The surface this nanobody covers on Csm2, a subunit of type III CRISPR interference complexes, here from Bacillota, is almost entirely helical. A helix near the target's C-terminus runs through the middle, flanked by the N-terminal helix on one side and another helical stretch on the other.

Target sequence: MKKCVEKAEAVITSLQKNRIKGITTNKLRNLLSLTNFLFDMSRQEGDVLSEEMQERVAYTRMRFAYEAGRDQEVKEFIEKAELMTVMKAIGNSKSRLEQFCRYMESLVGFHKFYFESEGR

Starting nanobody: QVQLVESGGGSVQPGESLRLSCQASGRTSDIFAMAWYRQAPGKQRELVARIGITGNTGYGDSAWGRFTISRDNTRNTVYLQMTSLNVEDTAVYYCNGFNVFAFRSGGPSEYWGRGTQVTVSS

Modelled complex:
């Protein structure tokens, strides 16, 4: 849990330090929304994900690839945060799925914290 | 629920120093990043300094070279060391706590303290 939050901060601060502004917080929130179903459904899963749940993770990974194909800023972010690799590594592990969902939340939260002014 | 309480404000003369503290209590596990903001009368609230969970810091233009933010995670406390104060630093200083998970949970993403007055005058 704490390691994925720290990694998310490191990804966001790396973008800021390299002056790679790119993706907006709204585009990140859209990516996060693609994971909401995974997070909600995962609460009904045991430690080993059902085949149905693994298929839904694969579908979500495809949706991320689609978004990367249509928006260069999204593509660069997905690559920088290693999201395709992280999702593939979930396999049948509920624990890794939960870590991925928290990682996505943290990326959005830290992006707002570091890139947006107060009051947005 | 999270409560943020600032302390250390007061009146000083130009050139002097102050150290502000902000202690978090309650559900402090919701606090992942912290910041100091300030607001002078008739002005908009502005960022002074921020610090993330890894210790990464950032500063607003008004704080450049004069202020230092730090945090003590074991005490759930963030500090602002202010040096070389001038009249333009007179403001209410607010502590801010930030929850990176709020977007999914739907709860508040930020928590604010009540502020502490800093007055710099000769």
């Amino acid at each position: 849990m704490k390691k994925c939050v720290e990694k998310a901060e490191a990804v966001i601060t790396s973008l800021q330090k390299n002056r790679i502004k790119g993706i907006t917080t709204n585009k990140l929130r859209n990516l996060l929304s693609l994971t909401n179903f995974l997070f909600d459904m995962s609460r009904q899963e045991g430690d080993v994900l059902s085949e149905e749940m693994q298929e839904r993770v694969a579908y979500t990974r495809m949706r991320f690839a689609y978004e990367a194909g249509r928006d260069q800023e999204v593509k660069e972010f997905i690559e920088k945060a290693e999201l395709m690799t992280v999702m593939k590594a979930i396999g049948n592990s509920k624990s890794r799925l939960e870590q991925f969902c928290r990682y996505m939340e943290s990326l959005v939260g830290f992006h707002k914290f570091y890139f947006e002014s107060e009051g947005r | 629920q999270v409560q943020l309480v600032e302390s250390g404000g007061g009146s000083v003369q130009p050139g002097e120093s102050l150290r502000l503290s902000c202690q978090a209590s309650g559900r402090t596990s919701d606090i992942f990043a912290m910041a100091w903001y300030r607001q002078a009368p008739g002005k908009q609230r502005e960022l002074v300094a921020r610090i993330g969970i890894t210790g990464n810091t950032g500063y607003g233009d008004s704080a450049w070279g004069r202020f230092t933010i730090s945090r003590d995670n074991t005490r759930n406390t963030v500090y602002l060391q202010m040096t070389s104060l001038n009249v333009e630093d007179t403001a209410v200083y607010y502590c801010n706590g930030f929850n990176v998970f709020a977007f999914r949970s739907g709860g508040p993403s930020e928590y604010w303290g009540r502020g502490t007055q800093v007055t710099v005058s000769s």

Residues are numbered sequentially along each chain, without an antibody numbering scheme. All structures and binding changes here come from a structure prediction model, and none has been measured. Each mutant is built on and compared with the reference, the best design so far, which begins as the starting nanobody.

What does Phe98Asn do? The binder's Phe98, in CDR3, lies against Gly109, Lys112 and Phe113 on the target's central helix.

Result: The mutation is predicted to impair binding. Asparagine keeps only the contact with Phe113. A glycine leaves an open patch on a helix, and the small polar amide probably cannot cover it as a broad ring does.

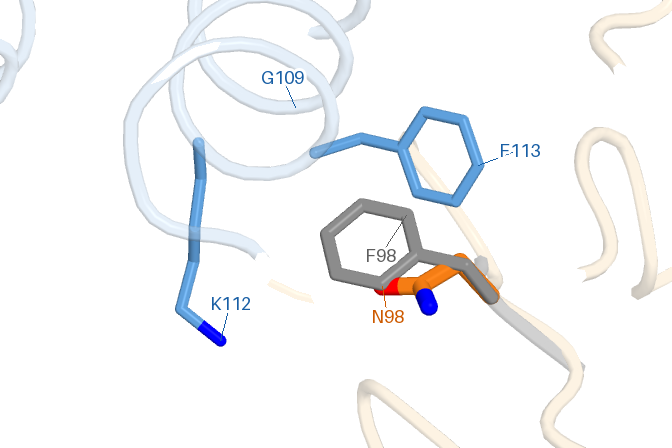
Phe98Asn beside target Gly109, Lys112 and Phe113, with the old side chain gray, the new one orange and the target's residues blue. These views use one predicted model apiece and draw its polar contacts as dashes; the text follows the consensus of the predictions, so the two can differ.

What about Val100Lys, further along CDR3? The valine sits against the target's Ser106, Gly109 and Phe110.

Result: Predicted binding is greatly impaired, and the model cannot place the nanobody with confidence. A long, charged side chain is probably hard to bury where a compact, nonpolar one sat close to the helix.

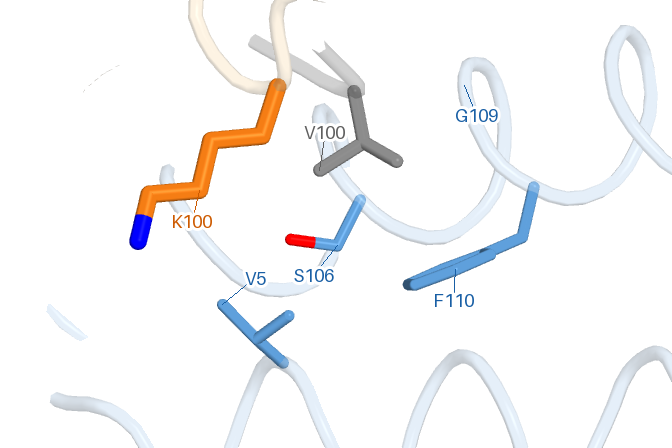
Val100Lys with target Val5, Ser106, Gly109 and Phe110.

How does the combination of Met34Phe, Gly52Tyr, Phe98Glu and Ser109Met fare? Phe98 covers the central helix, while the others only graze the target: Met34 in CDR1 at Phe113, Gly52 in CDR2 at Glu9 and Tyr114, and Ser109 in CDR3 at Lys112.

Result: This mutant is predicted to impair binding severely and has no reliable pose. Glutamate puts a charge on a largely nonpolar patch, and tyrosine may not fit where glycine did, but the effects cannot be separated.

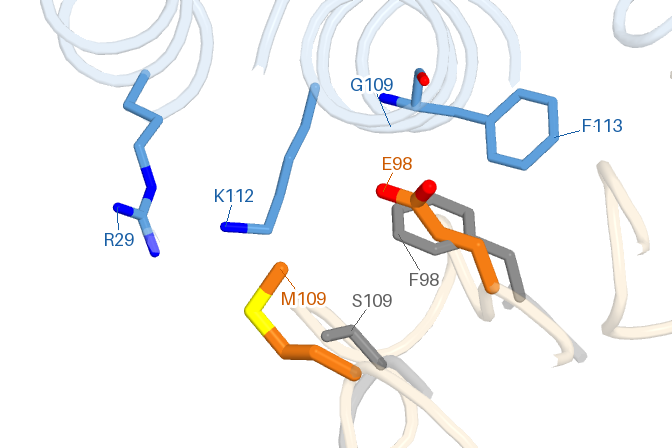
Phe98Glu and Ser109Met, laid onto the earlier design's pose, with target Arg29, Gly109, Lys112 and Phe113.

What happens with Arg50Thr, Ile51Asn, Gly52Ala and Phe103Leu? In CDR2, Arg50 rests on the target's Phe113 and Tyr114, Ile51 brushes the same pair, and Gly52 skims Glu9 and Tyr114. In CDR3, Phe103 spans target Arg29, Val108, Gly109 and Lys112.

Result: Together they are predicted to impair binding. Thr50 keeps only Phe113 and Leu103 only Val108, while Asn51 has no stable contact and Ala52 remains marginal. Binder Tyr37 and Ser109 gain hydrogen bonds, but those from Ile53 to target Glu9 and from Asn56 to target Tyr114 disappear. Reduced packing is a plausible cause, though no single mutation can be blamed.

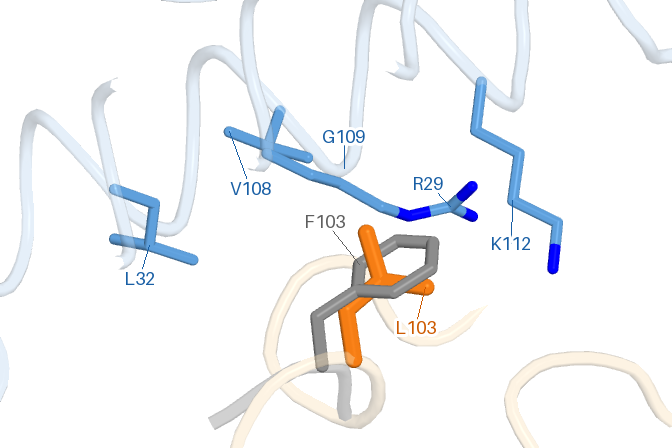
Phe103Leu with target Arg29, Leu32, Val108, Gly109 and Lys112.

What does Asn56Leu change? This CDR2 asparagine touches the target's Thr13 and forms a hydrogen bond with its Tyr114.

Result: The prediction is for impaired binding. Leucine still reaches Thr13, but its side chain cannot form the hydrogen bond. That loss may matter here, with nothing gained to offset it.

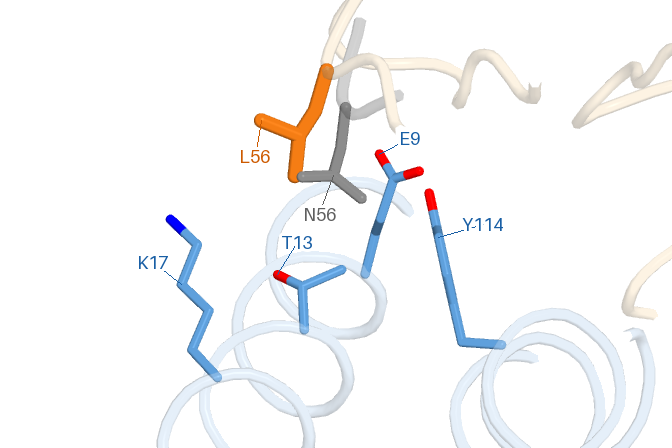
Asn56Leu with target Glu9, Thr13, Lys17 and Tyr114.

What follows from Phe32Asn, Ala33Leu, Ile53Ser and Phe103Gly? In CDR1, Phe32 contacts target Val5 and Ala33 contacts target Phe113. Ile53 also touches Val5, with its backbone hydrogen-bonded to Glu9, and Phe103 lies across the central helix.

Result: The set is predicted to impair binding sharply, leaving the placement uncertain. It strips nonpolar surface from all three CDRs and adds bulk at a close contact, and either change could contribute.

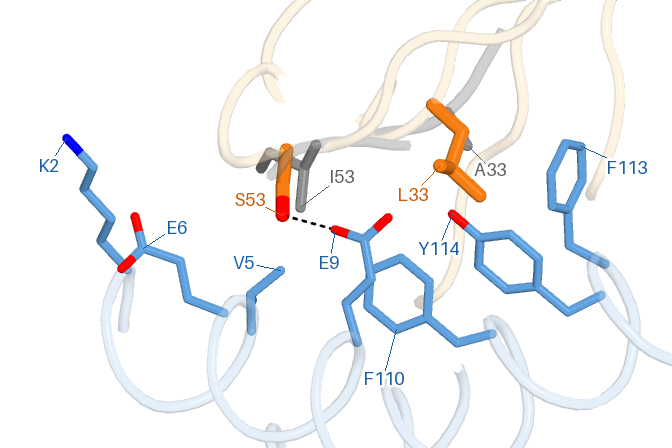
Ile53Ser and Ala33Leu with target residues including Val5, Glu9, Phe110 and Phe113.

How do two conservative mutations, Ile51Val and Phe98Leu, compare? Ile51 is only loosely in touch with the target's Phe113 and Tyr114, whereas Phe98 rests on its Gly109, Lys112 and Phe113.

Result: The pair is predicted to impair binding. Val51 makes no lasting contact, and Leu98 touches Phe110 and Phe113 but leaves Gly109 and Lys112. Binder Ile53 and Arg104 pick up contacts, while Asn56 loses its hydrogen bond. As with asparagine at 98, this suggests that the flat ring matters, although Val51 may share responsibility.

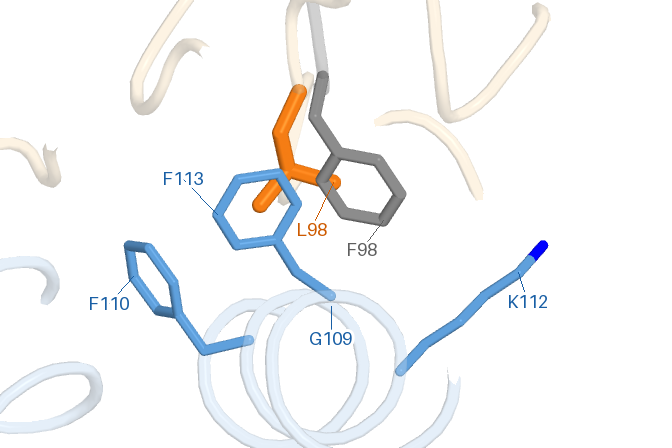
Phe98Leu with target Gly109, Phe110, Lys112 and Phe113.

What comes of Phe32Leu, Gly52Ile, Phe98Tyr and Arg104Val? Phe32 touches target Val5, Gly52 sits near Glu9 and Tyr114, and Phe98 covers the central helix. Arg104 in CDR3 reaches the target's Leu32 and Phe39, hydrogen-bonds to Thr35 and Asn36, and forms a salt bridge with Glu105.

Result: Binding is predicted to be far weaker, and no trustworthy pose emerges. Valine lacks arginine's reach and polar groups, and isoleucine may crowd position 52. This mutant says little about Tyr98 alone.

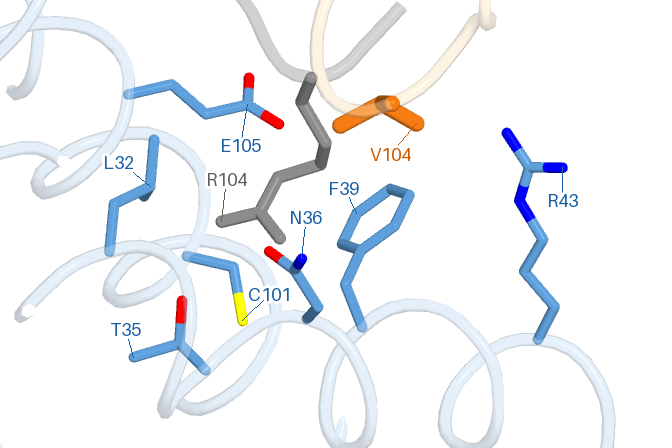
Arg104Val with target residues including Leu32, Thr35, Asn36, Phe39 and Glu105.

What is the effect of Thr54Arg with Ser109Asn? Thr54 in CDR2 lies against the target's Glu6 and Glu9, hydrogen-bonding to Glu9 through both backbone and side chain. The binder's Ser109 just reaches target Lys112.

Result: This mutant is predicted to improve binding and becomes the reference. Arg54 keeps the backbone bond, forms a salt bridge with Glu9, touches Ala10 and hydrogen-bonds to Thr13. Asn109 stays peripheral. Elsewhere, binder Arg50 bonds to target Ser117, and the backbone of Phe103 to target Glu105. A positive charge plausibly suits this acidic patch, but neither mutation is tested alone.

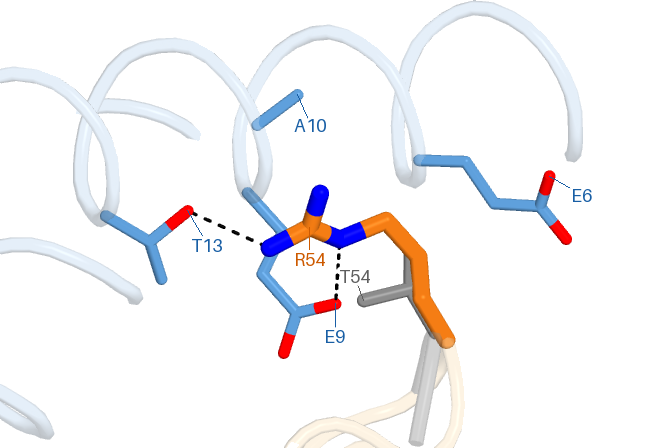
Thr54Arg with target Glu6, Glu9, Ala10 and Thr13.

What if both arginines become aromatic, through Arg54Tyr and Arg104His? Arg54 pairs with the target's Glu9. Arg104 pairs with its Glu105, packs against Leu32 and Phe39, and bonds to Thr35, Asn36 and the backbone of Cys101.

Result: Predicted binding is heavily impaired, with no dependable pose. Both salt bridges are probably lost, and histidine may be too short to fill the site at 104. Either mutation could be the main cause.

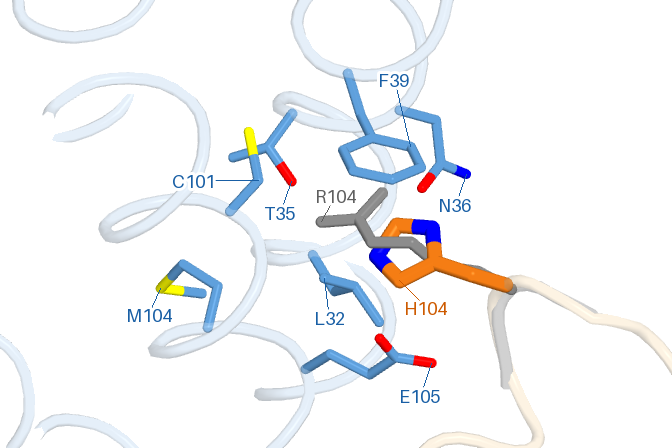
Arg104His with target residues including Leu32, Thr35, Phe39, Cys101 and Glu105.

Where do Ile51Leu, Ile53Ser, Arg54Tyr and Phe103Trp lead? Ile51 now has no consistent target contact. Ile53 packs against target Glu6 and Glu9, Arg54 bridges to Glu9, and Phe103 covers Arg29, Glu105, Val108, Gly109 and Lys112.

Result: They are predicted to impair binding by a wide margin. Leu51 stays clear of the target, Ser53 trades packing for a hydrogen bond to Glu9, and Tyr54 keeps the bond to Thr13 without the salt bridge. Trp103 lies on Arg29 and Leu32, off the central helix, and loses the backbone bond to Glu105. The larger ring may not fit, though the CDR2 losses could matter as much.

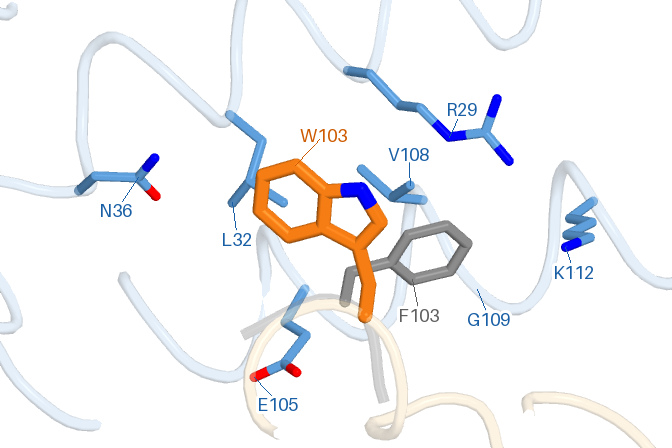
Phe103Trp with target residues including Arg29, Leu32, Glu105, Val108 and Gly109.

What does Arg104Tyr do by itself? The arginine lies among the target's Leu32, Thr35, Asn36, Phe39 and Cys101, and forms a salt bridge with Glu105.

Result: Tyrosine is predicted to improve binding, and this mutant is the new reference. It packs against Leu32, Asn36, Phe39, Cys101 and Glu105, keeping the hydrogen bonds to Thr35 and the Cys101 backbone as well as its own backbone bond to Glu105. Binder Phe101 also reaches target Met1. The salt bridge thus appears dispensable. The site seems to favor a long side chain with a nonpolar body and a polar tip, consistent with the poor showing of the mutants carrying valine or histidine.

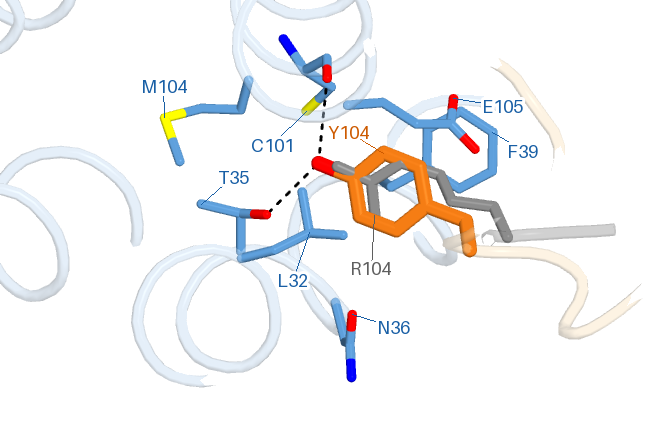
Arg104Tyr with target residues including Leu32, Thr35, Phe39, Cys101 and Glu105.

And Asn96Tyr? This residue at the base of CDR3 makes only glancing contact with the target's Phe113.

Result: Predicted binding is essentially unchanged, so the mutation is not kept. Tyrosine does settle against Phe113, and the contacts do not explain why that brings no benefit.

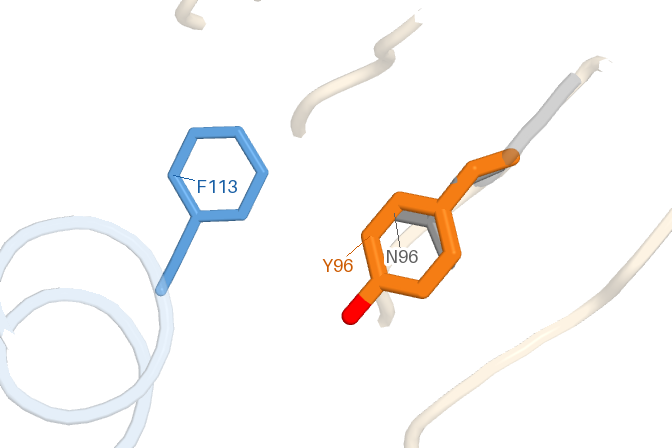
Asn96Tyr beside target Phe113.

How does the mutant with Phe32His, Ile53Tyr, Arg54Thr and Asn56Val behave? Phe32 touches target Val5, and Ile53 contacts Glu6, Glu9 and Phe110. Arg54 bonds to the target's Glu9 and Thr13, and Asn56 to its Tyr114.

Result: The combination is predicted to improve binding and takes over as the reference. Tyr53 packs against Val5, Glu6 and Phe110 and keeps the backbone bond to Glu9, while the restored Thr54 hydrogen-bonds to Glu9 as it did originally. His32 only brushes Phe110, and Val56 only brushes Tyr114. Tyr53 may take over Val5 from Phe32 and help bridge two helices, but its contribution is not isolated. Neither Arg54 nor the Asn56 hydrogen bond is needed in this setting.

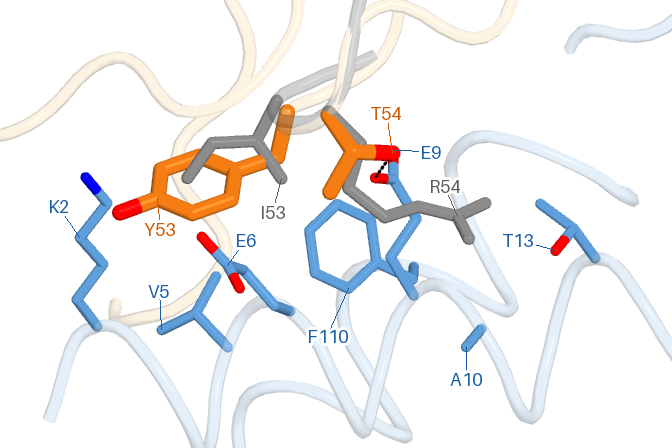
Ile53Tyr and Arg54Thr with target residues including Val5, Glu6, Glu9 and Phe110.

What about Phe103Lys? The ring lies over the target's Arg29, Glu105, Val108, Gly109 and Lys112, and the residue's backbone bonds to Glu105.

Result: This mutation is predicted to impair binding and is dropped. Lysine holds on only to Glu105. Despite some new contacts elsewhere, neighboring Tyr104 loses its packing on target Leu32 and Thr35 and its bond to Cys101. The phenylalanine probably both covers the helix and positions Tyr104, and a positive charge may be unwelcome near Arg29 and Lys112.

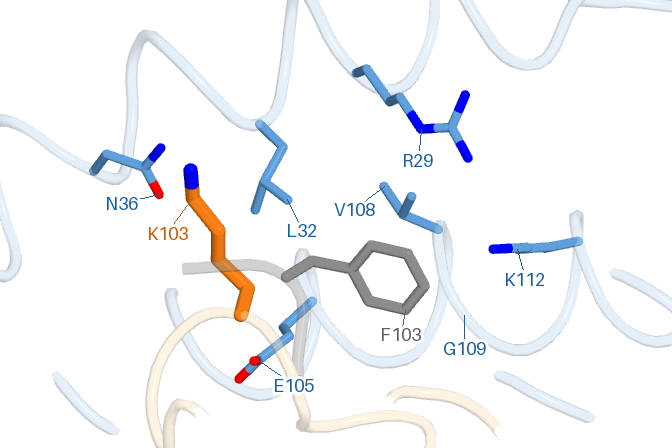
Phe103Lys with target residues including Arg29, Glu105, Val108, Gly109 and Lys112.

The best design overall carries Phe32His, Ile53Tyr, Asn56Val, Arg104Tyr and Ser109Asn, with position 54 back at threonine. It is predicted to bind far better than the starting nanobody, and its interface is modelled with confidence.

Final nanobody: QVQLVESGGGSVQPGESLRLSCQASGRTSDIHAMAWYRQAPGKQRELVARIGYTGVTGYGDSAWGRFTISRDNTRNTVYLQMTSLNVEDTAVYYCNGFNVFAFYSGGPNEYWGRGTQVTVSS

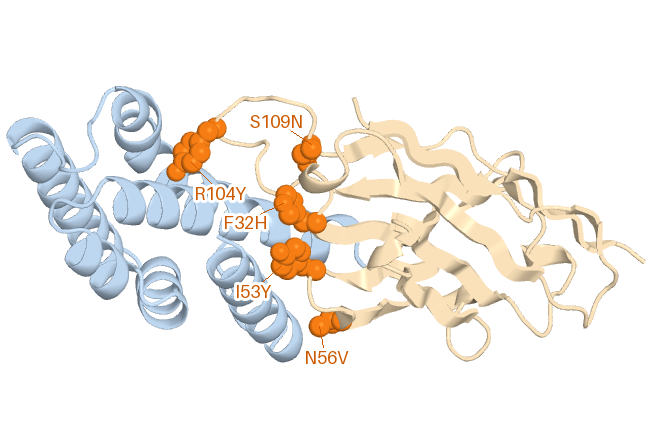
The final complex, with the target pale blue, the binder pale orange and the side chains that differ from the start as orange spheres.

The predictions favor a binder that covers the target's central helix around Gly109 with close-fitting nonpolar side chains: phenylalanine at binder positions 98 and 103, and a compact valine at 100. Binder Phe101 extends this cover toward target Val5, and Ala33 and Arg50 rest on target Phe113, though none of these is varied alone. At 104, the predictions prefer tyrosine, which packs against target Leu32 and Phe39 while hydrogen-bonding to Thr35 and Cys101.

In CDR2, the best design pairs an aromatic residue at 53 with threonine at 54, though arginine also serves there, and both positions bond to target Glu9 through their backbones. The predictions argue against lysine at 100 or 103 and against giving up the ring at 98. With less certainty, since these changes came in groups, they also disfavor bulky residues at 52, serine at 53, tyrosine at 54, other sizes of side chain at 103 and short ones at 104.